# A Nanobody Against a Lactobacillaceae Prophage Protein

## The starting interface

The starting design was a 122-residue nanobody, modeled against the helices of a prophage protein from Lactobacillaceae. Every structure here was computed rather than measured, so each effect on binding is a prediction.

Target sequence: MKKTKDLDELVFEAGSLVTSIDALDDFVYDYFVNKNIDHSEKLSGLITVIKQYAENHYTDIDDLNTFGGDEQ

Starting nanobody: QVQLQESGGGLVQAGGSLRLSCAASGNITSFNKMGWYRQAPGKEREFVASILGSRVTKYADSVKGRFTISRDNAKNTVYLQMNSLKPEDTAVYYCAVLSLSGRGSVSDVDYWGQGTQVTVSS

Predicted starting complex, target first:
């Protein structure tokens, strides 16, 4: 019975989160920002923040998995 | 099936610039992490740069500050802008689709392109 994930699985999941948010960002641009829907900038701003957090998280975990937690 | 086609290689003088392109076809919604590798004569293939999504990038120390990986308007095309080229950059450059996990070694590459020759003369 498997109850925990290893670091490779966590990096994969974090990477999948980044690419999912990229797709959401494209969707919001195409259907809200590009069409000048009211409040599009607030929605786009929230996506931008979430995207940055996801990217930072992936980078941190990927660096840990790649270097075994080597500090820079 | 995934196919990767590189272009933009050639002969250039030291200090010059080249821009490599990689067109991906097939199930391109799976092209989440892509990168560039190179192989000089008599050497092992080595990591150059990678990009996850639209902007999460990583570079080999030997090219940092001189090369830029990007993914342009067509999401299915990856670029490598190479500036301040040196004779040491002479190699066959390969486009690659990488596993989302892993260390950037050649064993982490799921698909390889055919390669494009870059030759930097002094």
């Amino acid at each position: 019975m498997k109850k925990t994930k290893d670091l490779d699985e966590l990096v994969f999941e974090a990477g999948s989160l980044v690419t999912s948010i990229d797709a959401l960002d494209d969707f919001v641009y195409d259907y809200f920002v590009n069409k000048n829907i009211d409040h599009s900038e607030k929605l786009s701003g929230l996506i931008t923040v979430i995207k940055q957090y996801a990217e930072n998280h992936y980078t941190d975990i990927d660096d840990l998995n790649t270097f075994g937690g080597d500090e820079q | 099936q995934v196919q990767l086609q590189e272009s933009g290689g050639g002969l250039v003088q030291a200090g010059g610039s080249l821009r490599l392109s990689c067109a991906a076809s097939g199930n391109i919604t799976s092209f989440n992490k892509m990168g560039w590798y190179r192989q000089a004569p008599g050497k092992e293939r080595e990591f150059v740069a990678s990009i996850l999504g639209s902007r999460v990038t990583k570079y080999a120390d030997s090219v940092k500050g001189r090369f830029t990986i990007s993914r342009d308007n067509a999401k299915n095309t990856v670029y490598l802008q190479m500036n301040s080229l040196k004779p040491e950059d002479t190699a066959v450059y390969y486009c690659a689709v990488l596993s989302l996990s892993g260390r950037g070694s050649v064993s982490d590459v799921d698909y390889w392109g055919q390669g494009t020759q870059v030759t930097v003369s002094s």

Residues are numbered sequentially along each chain, without an antibody numbering scheme.

All three binding loops touched the target. In CDR1, Asn32 rested on target Thr19, and Lys33 hydrogen-bonded to target Tyr58. In CDR2, Leu52 and Val56 also lay against that tyrosine, Ser54 hydrogen-bonded to target Asp22 and Lys51, Arg55 formed a salt bridge with target Glu55, and Lys58 paired with target Asp62 and Asp63. In CDR3, Leu100 covered target Phe12, Gly15 and Ser16, Ser101 met target Asp8 and Val11, and Arg103 leaned on target Thr66.

Each design was built on the best one so far, the current lead, and compared with it.

## CDR2 and its neighbors

With Arg55Trp, the binder was predicted to bind the target less readily. Arg55 had paired with target Glu55, although it also sat near the like charge of target Lys51. The variant had no reliable pose, but losing the salt bridge probably cost more than relieving the repulsion gained.

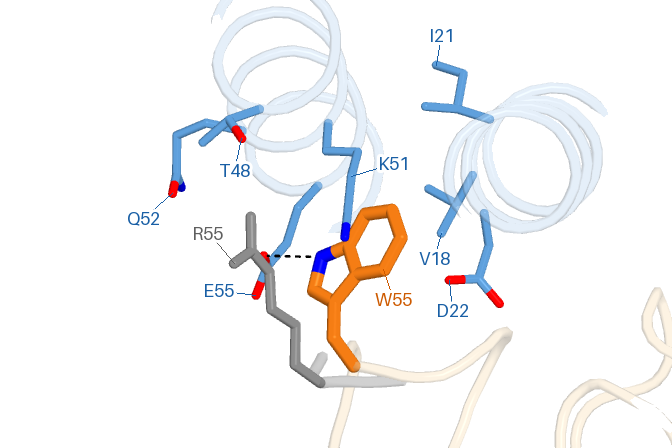
Arg55Trp near target Lys51 and Glu55, with the old side chain in gray, the new one in orange and target residues in blue. Throughout, dashed lines are the polar contacts of just the one model drawn; only those that persist from model to model count as bonds in the text.

Gly53Arg made predicted binding essentially no different. The glycine had only grazed target Thr19 and Asp22. The arginine variant docked differently, with Arg53 bridging to target Asp63, lying on Thr59 and forming a backbone hydrogen bond with Glu55. These new contacts brought no net advantage, and the starting design remained the lead.

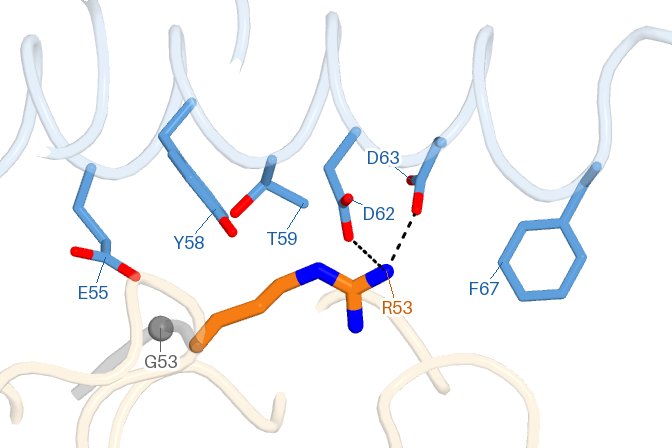
Gly53Arg near target Glu55, Thr59 and Asp63, with the old binder laid onto the new pose.

Predicted affinity for the Asn32Asp + Gly53Arg + Ser54Lys variant went up. Asp32 stayed on target Thr19. This time Arg53 lay against target Thr19 and Asp22, and both it and Lys54 formed salt bridges with target Asp22 and Asp26, replacing the serine's hydrogen bonds. Binder Lys58 also reached target Thr66 and Phe67. Two positive side chains facing two carboxylates offer a plausible explanation, but no single substitution can take the credit, and Arg53 alone had not helped. This design became the current lead.

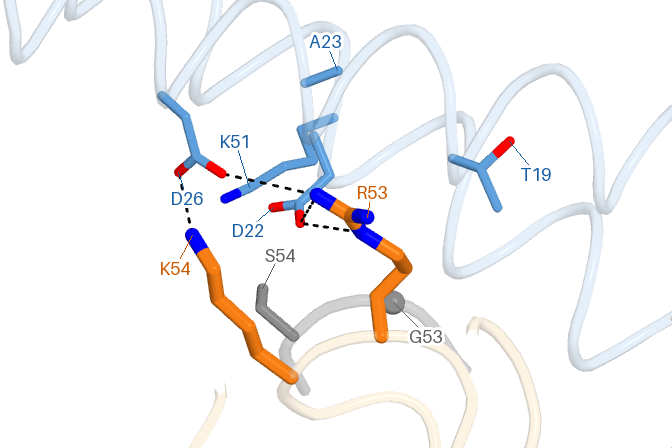
Gly53Arg and Ser54Lys beside target Thr19, Asp22, Asp26 and Lys51.

Leu52Val + Arg55Leu + Lys58Tyr seemed to hurt binding severely in the model, and no dependable pose emerged. The combination shortened the side chain on target Val18 and Tyr58 and removed the charges that paired with target Glu55 and Asp62. Any of these losses could have mattered.

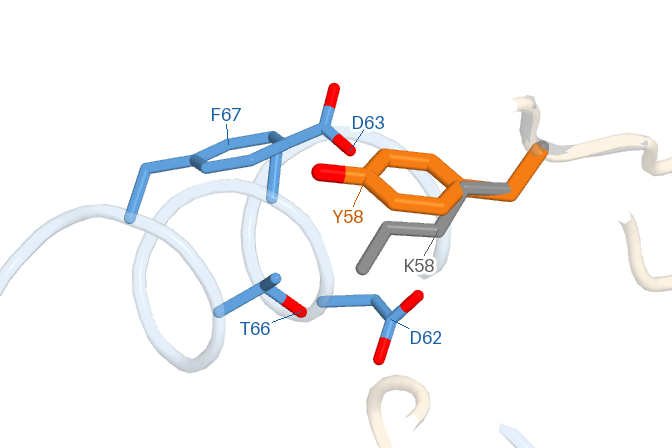
Lys58Tyr near target Asp62, Asp63, Thr66 and Phe67, with the variant laid onto the earlier design's pose.

Carrying Leu52Thr + Val56Leu + Ser101Asp, the binder was expected to bind far less readily. Its placement was uncertain, so the old contacts are the only guide. Leu52 and Val56 had both pressed on target Tyr58, and one became smaller and more polar while the other grew. Ser101 had touched target Asp8, which could repel an aspartate.

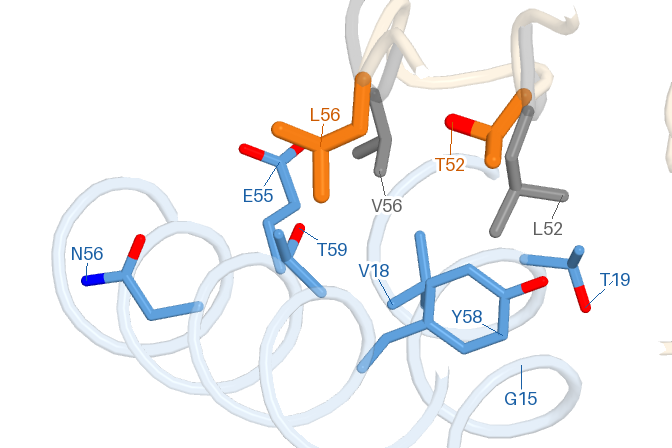
Leu52Thr and Val56Leu near target Val18, Glu55 and Tyr58, with the variant laid onto the earlier design's pose.

Val56Ile made predicted binding weaker and left the pose unresolved. Valine had fitted against target Glu55 and Tyr58. Isoleucine adds just one carbon, which suggests that this site had little room to spare.

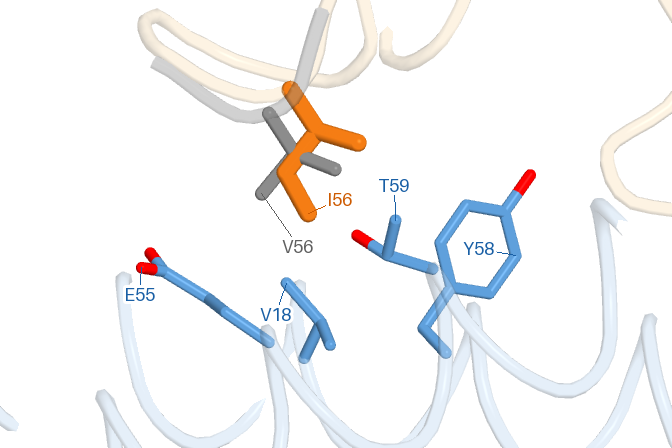
Val56Ile beside target Val18, Glu55, Tyr58 and Thr59.

Computed affinity for the Arg53Gly + Lys54Arg + Arg55Thr variant went down, with no trustworthy pose. Position 54 stayed positive, but the arginine facing target Asp22 and Asp26 and the one facing target Glu55 were both gone. The loop had probably lost too much of its charge complementarity.

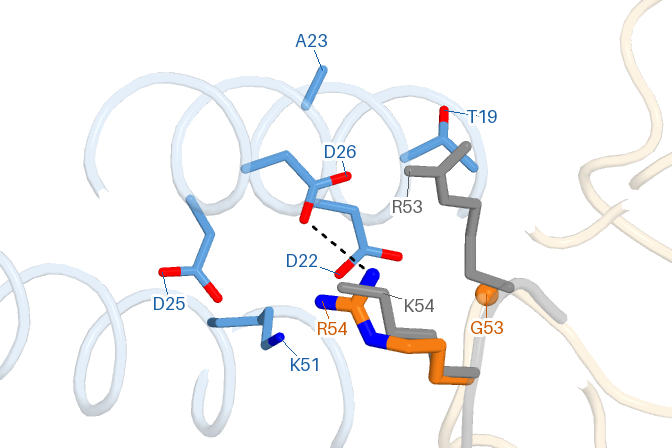
Arg53Gly and Lys54Arg near target Thr19, Asp22, Asp26 and Lys51.

Arg53Glu appeared to do great harm to predicted binding. The variant could not be placed with confidence, but the chemistry suggests a reason: a negative side chain replaced the positive partner of target Asp22 and Asp26, turning attraction into likely repulsion.

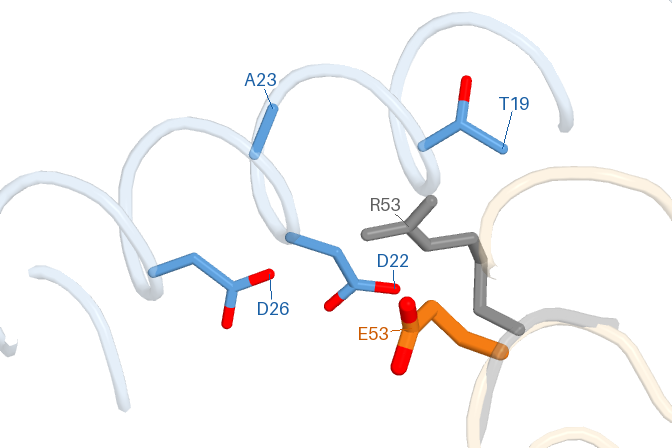
Arg53Glu beside target Thr19, Asp22, Ala23 and Asp26.

## CDR3 alongside CDR2

With Leu100Phe, the binder was predicted to engage the target less readily, and its pose was uncertain. Leu100 had nestled against target Phe12 and Gly15, with a backbone hydrogen bond to target Tyr58. A glycine leaves a shallow hollow on a helix, and this one may have suited leucine better than a broad, rigid ring.

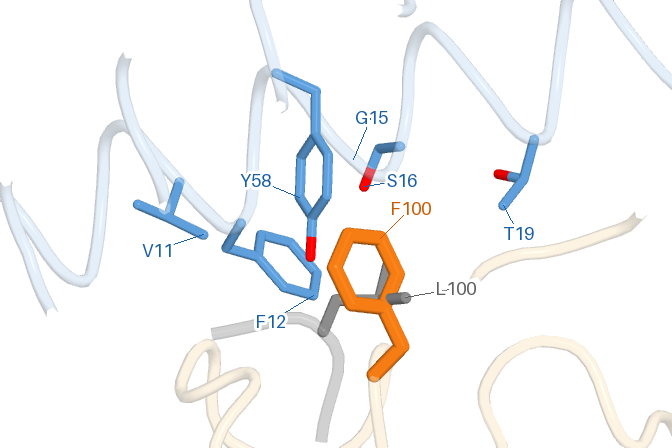
Leu100Phe near target Phe12, Gly15, Ser16 and Tyr58.

Arg53Leu made modeled binding much weaker, again without a reliable pose. Leucine could in principle lie on target Thr19 as the arginine had, but it could not pair with target Asp22 or Asp26. Avoiding a negative charge was apparently not enough at this position.

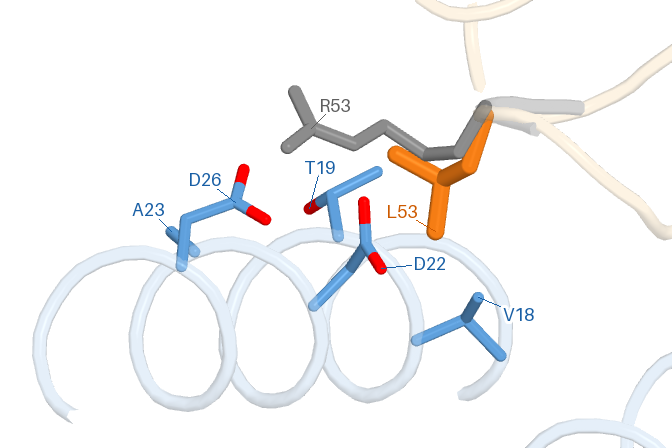
Arg53Leu near target Thr19, Asp22 and Asp26, with the variant laid onto the earlier design's pose.

Predicted affinity for the Val109Ala variant rose. Neither residue made a steady contact with the target from this CDR3 position, and the only change elsewhere was that binder Lys58 no longer touched target Phe67. The contacts do not explain the gain, though an effect on loop shape is possible. This design became the current lead.

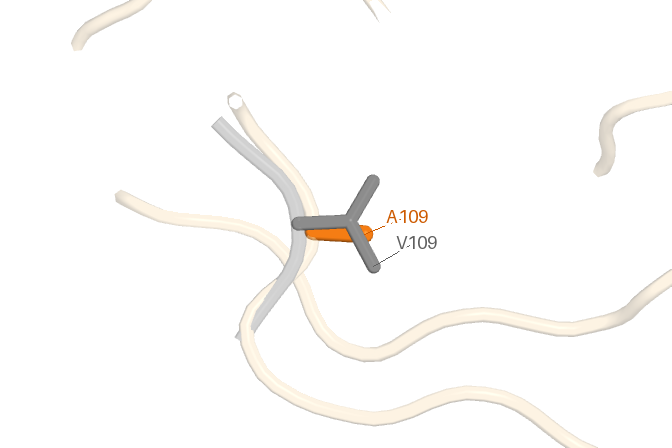
Val109Ala, with no target residue close enough to be drawn.

Val56Ile, now made in the Ala109 background, seemed to hurt predicted binding. This time there was a pose to inspect. Isoleucine kept the contacts with target Glu55 and Tyr58 and added Val18, but binder Lys54 lost its salt bridges to target Asp22 and Asp26, and Arg55 no longer lay snugly on target Glu55. The extra bulk may have nudged the loop, gaining a nonpolar contact at the expense of charged ones.

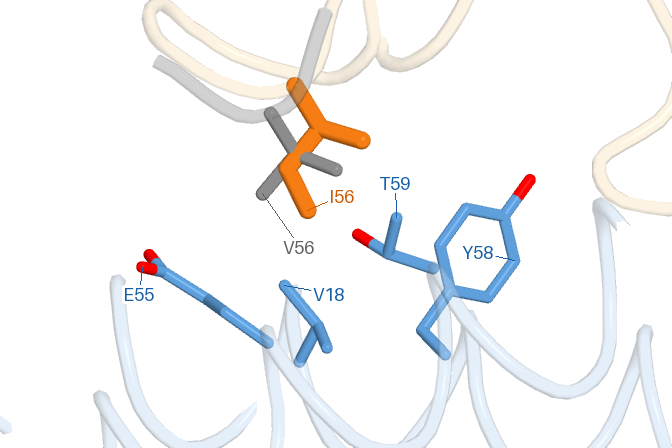
Val56Ile among target Val18, Glu55, Tyr58 and Thr59.

With Arg103Leu, the binder was expected to bind less readily. In the current lead, Arg103 formed a salt bridge with target Asp8, whereas leucine merely rested on target Asn65. A purely aliphatic side chain was probably a poor match for these polar neighbors.

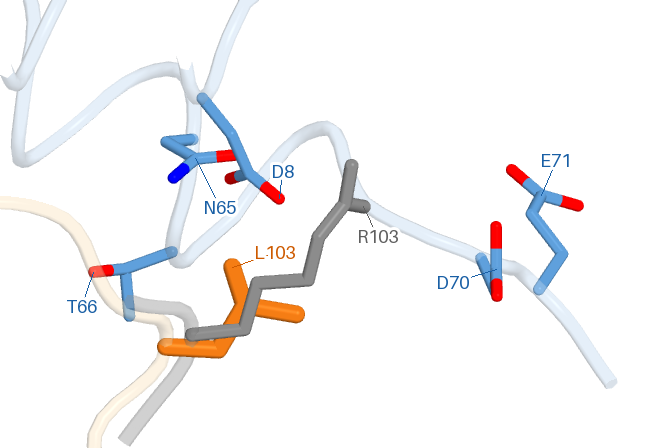
Arg103Leu near target Asp8, Asn65 and Thr66.

Gly104Tyr made predicted binding much stronger. The glycine had no steady contact, but tyrosine lay against target Asp62 and Thr66 and hydrogen-bonded to Asp62. Nearby, the binder's Gly102 backbone gained a hydrogen bond to target Asp8, and Arg103 gained one to the backbone of target Asn65. Binder Leu100 gave up its backbone bond to target Tyr58, and Ser101 left target Val11. The ring and its hydroxyl seem to have claimed unused surface while resettling the loop. This design became the current lead.

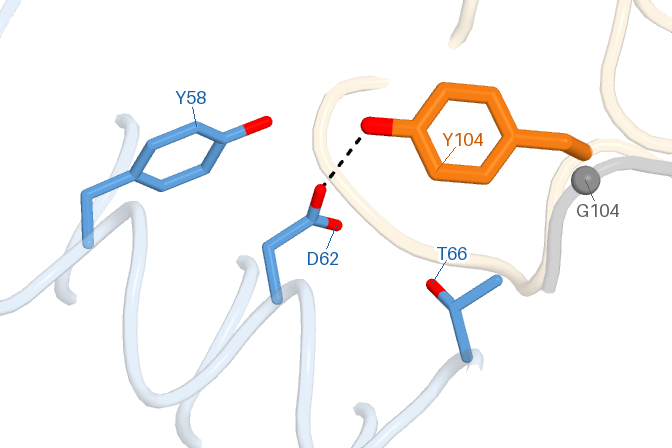
Gly104Tyr beside target Tyr58, Asp62 and Thr66.

## Packing and charge across the loops

Modeled affinity for the Arg53Ile variant fell. Isoleucine preserved the close contact with target Thr19 and Asp22, but the salt bridges to Asp22 and Asp26 disappeared, including those from binder Lys54. Filling the space was evidently insufficient, and Arg53 may also have helped hold its neighbor in position.

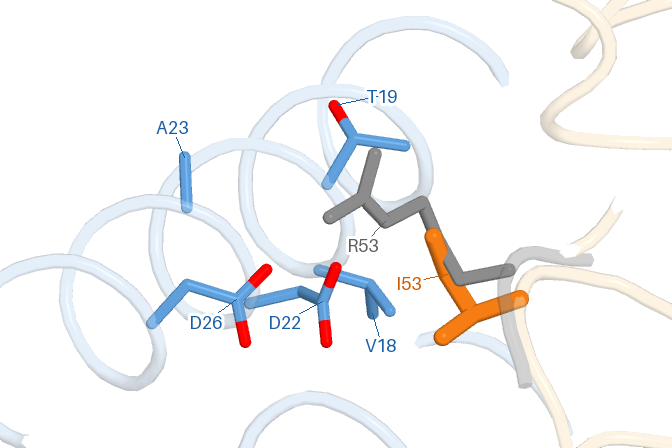
Arg53Ile beside target Thr19, Asp22 and Asp26.

Leu100Pro seemed to impair binding in the model. Proline still touched target Phe12 but no longer reached Gly15. Binder Ser101 lost target Phe12, and Gly102 lost its bond to target Asp8. Binder Phe31 and Leu52 moved onto target Thr19 as Asp32 left it, without making up the difference. Proline's short ring and constrained backbone probably disturbed the fit of CDR3.

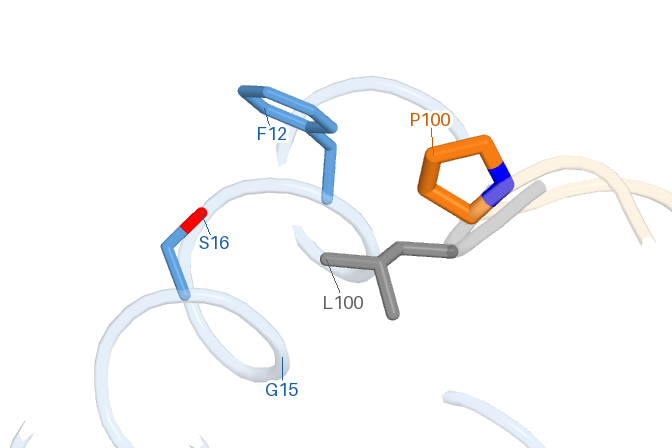
Leu100Pro beside target Phe12, Gly15 and Ser16.

With Lys33Trp + Arg103Ser + Tyr104Lys, the binder was predicted to bind far less readily, and no credible pose was found. The three original side chains had hydrogen-bonded to target Tyr58, Asn65 and Asp62, respectively. A lysine at 104 might pair with Asp62, but it lacks the flat ring that had covered target Thr66. The damage cannot be assigned to any one substitution.

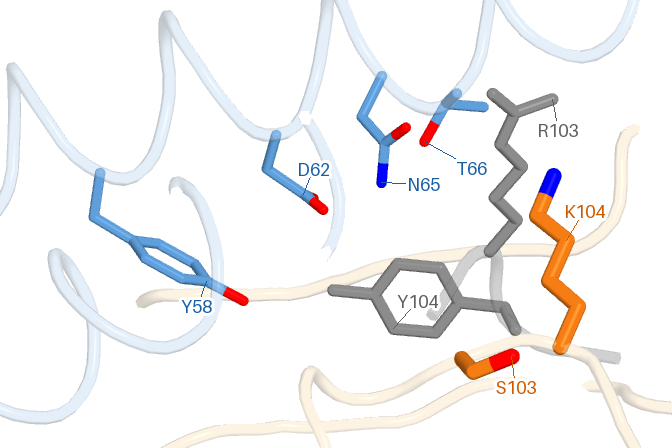
Arg103Ser and Tyr104Lys near target Asp62, Asn65 and Thr66.

Leu52Ala + Arg53Lys + Gly102Lys made computed binding much weaker and left the docking uncertain. Alanine removed most of the side chain that had met target Val18 and Tyr58. A lysine at 102 may have hindered the close backbone approach to target Asp8 and Asn65. Position 53 kept its charge, so whether lysine alone could replace that arginine remained unknown.

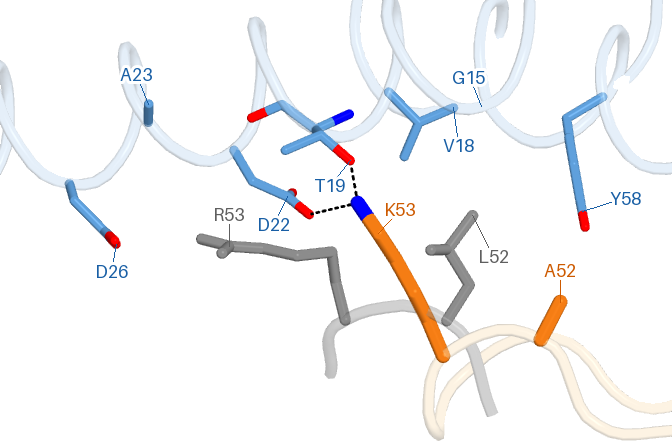
Leu52Ala and Arg53Lys near target Val18, Asp22, Asp26 and Tyr58.

Predicted affinity for the Arg103Tyr variant stayed about the same. Tyrosine gave up the arginine's hydrogen bonds to target Asn65 but lay against both Asn65 and Asp8. Binder Leu100 regained its backbone bond to target Tyr58, and Ser101 returned to target Val11. The exchanges appeared to balance, showing that this lead did not need a charge at 103. The substitution was not carried forward.

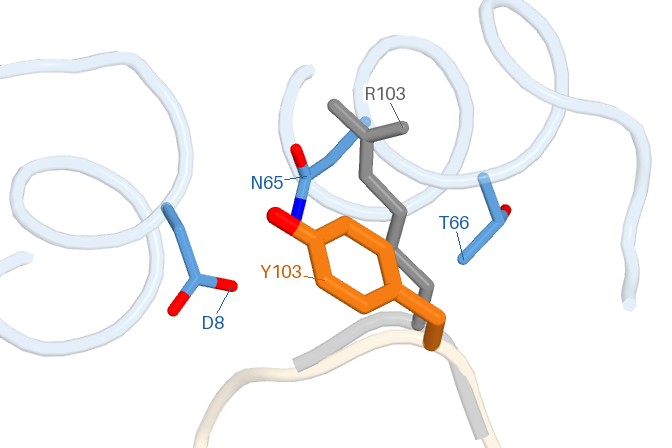
Arg103Tyr beside target Asp8, Asn65 and Thr66.

## The assembled interface

The best design overall was the lead that carried Asn32Asp + Gly53Arg + Ser54Lys + Gly104Tyr + Val109Ala. It was predicted to bind far better than the starting nanobody, and its interface was modeled with confidence.

Final sequence: QVQLQESGGGLVQAGGSLRLSCAASGNITSFDKMGWYRQAPGKEREFVASILRKRVTKYADSVKGRFTISRDNAKNTVYLQMNSLKPEDTAVYYCAVLSLSGRYSVSDADYWGQGTQVTVSS

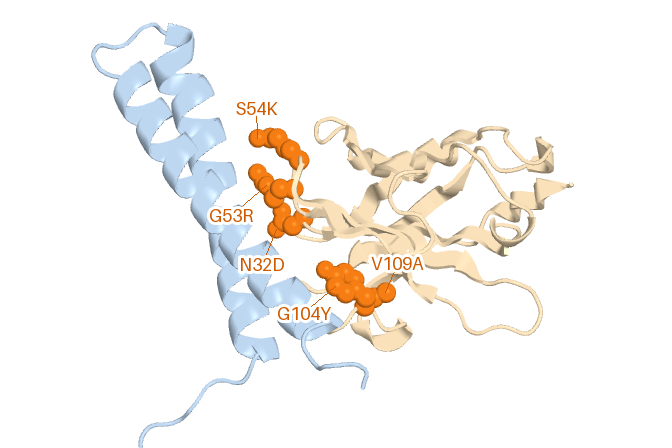
The whole final complex, with the target in pale blue, the binder in pale orange and the side chains that differ from the start as orange spheres.

## What the target favors

The predictions favor a positively charged CDR2 facing the target's acidic residues. Binder Arg53 and Lys54 paired with target Asp22 and Asp26, Arg55 with Glu55, and Lys58 with Asp62 and Asp63. Arg53 brought no gain alone, but once it was in place with Asp32 and Lys54, acidic and aliphatic replacements all lowered predicted binding.

The nonpolar contacts appear to need a close match in size: binder Leu52 and Val56 against target Tyr58, which also hydrogen-bonded to Lys33, and binder Leu100 against target Phe12 and Gly15. Leu52 was only ever replaced alongside other residues, so its individual importance is less certain.

In CDR3, the models favor tyrosine at 104 on target Asp62 and Thr66, the clearest gain from a single substitution. They also favor alanine over valine at 109, for reasons the contacts leave open. The Gly102 backbone bonded to target Asp8 and Asn65, and position 103 accepted arginine or tyrosine, both large and able to hydrogen-bond. The changes to avoid, on these predictions, are removing the positive charges at 53 and 55, enlarging Val56, putting phenylalanine or proline at 100, and putting leucine at 103.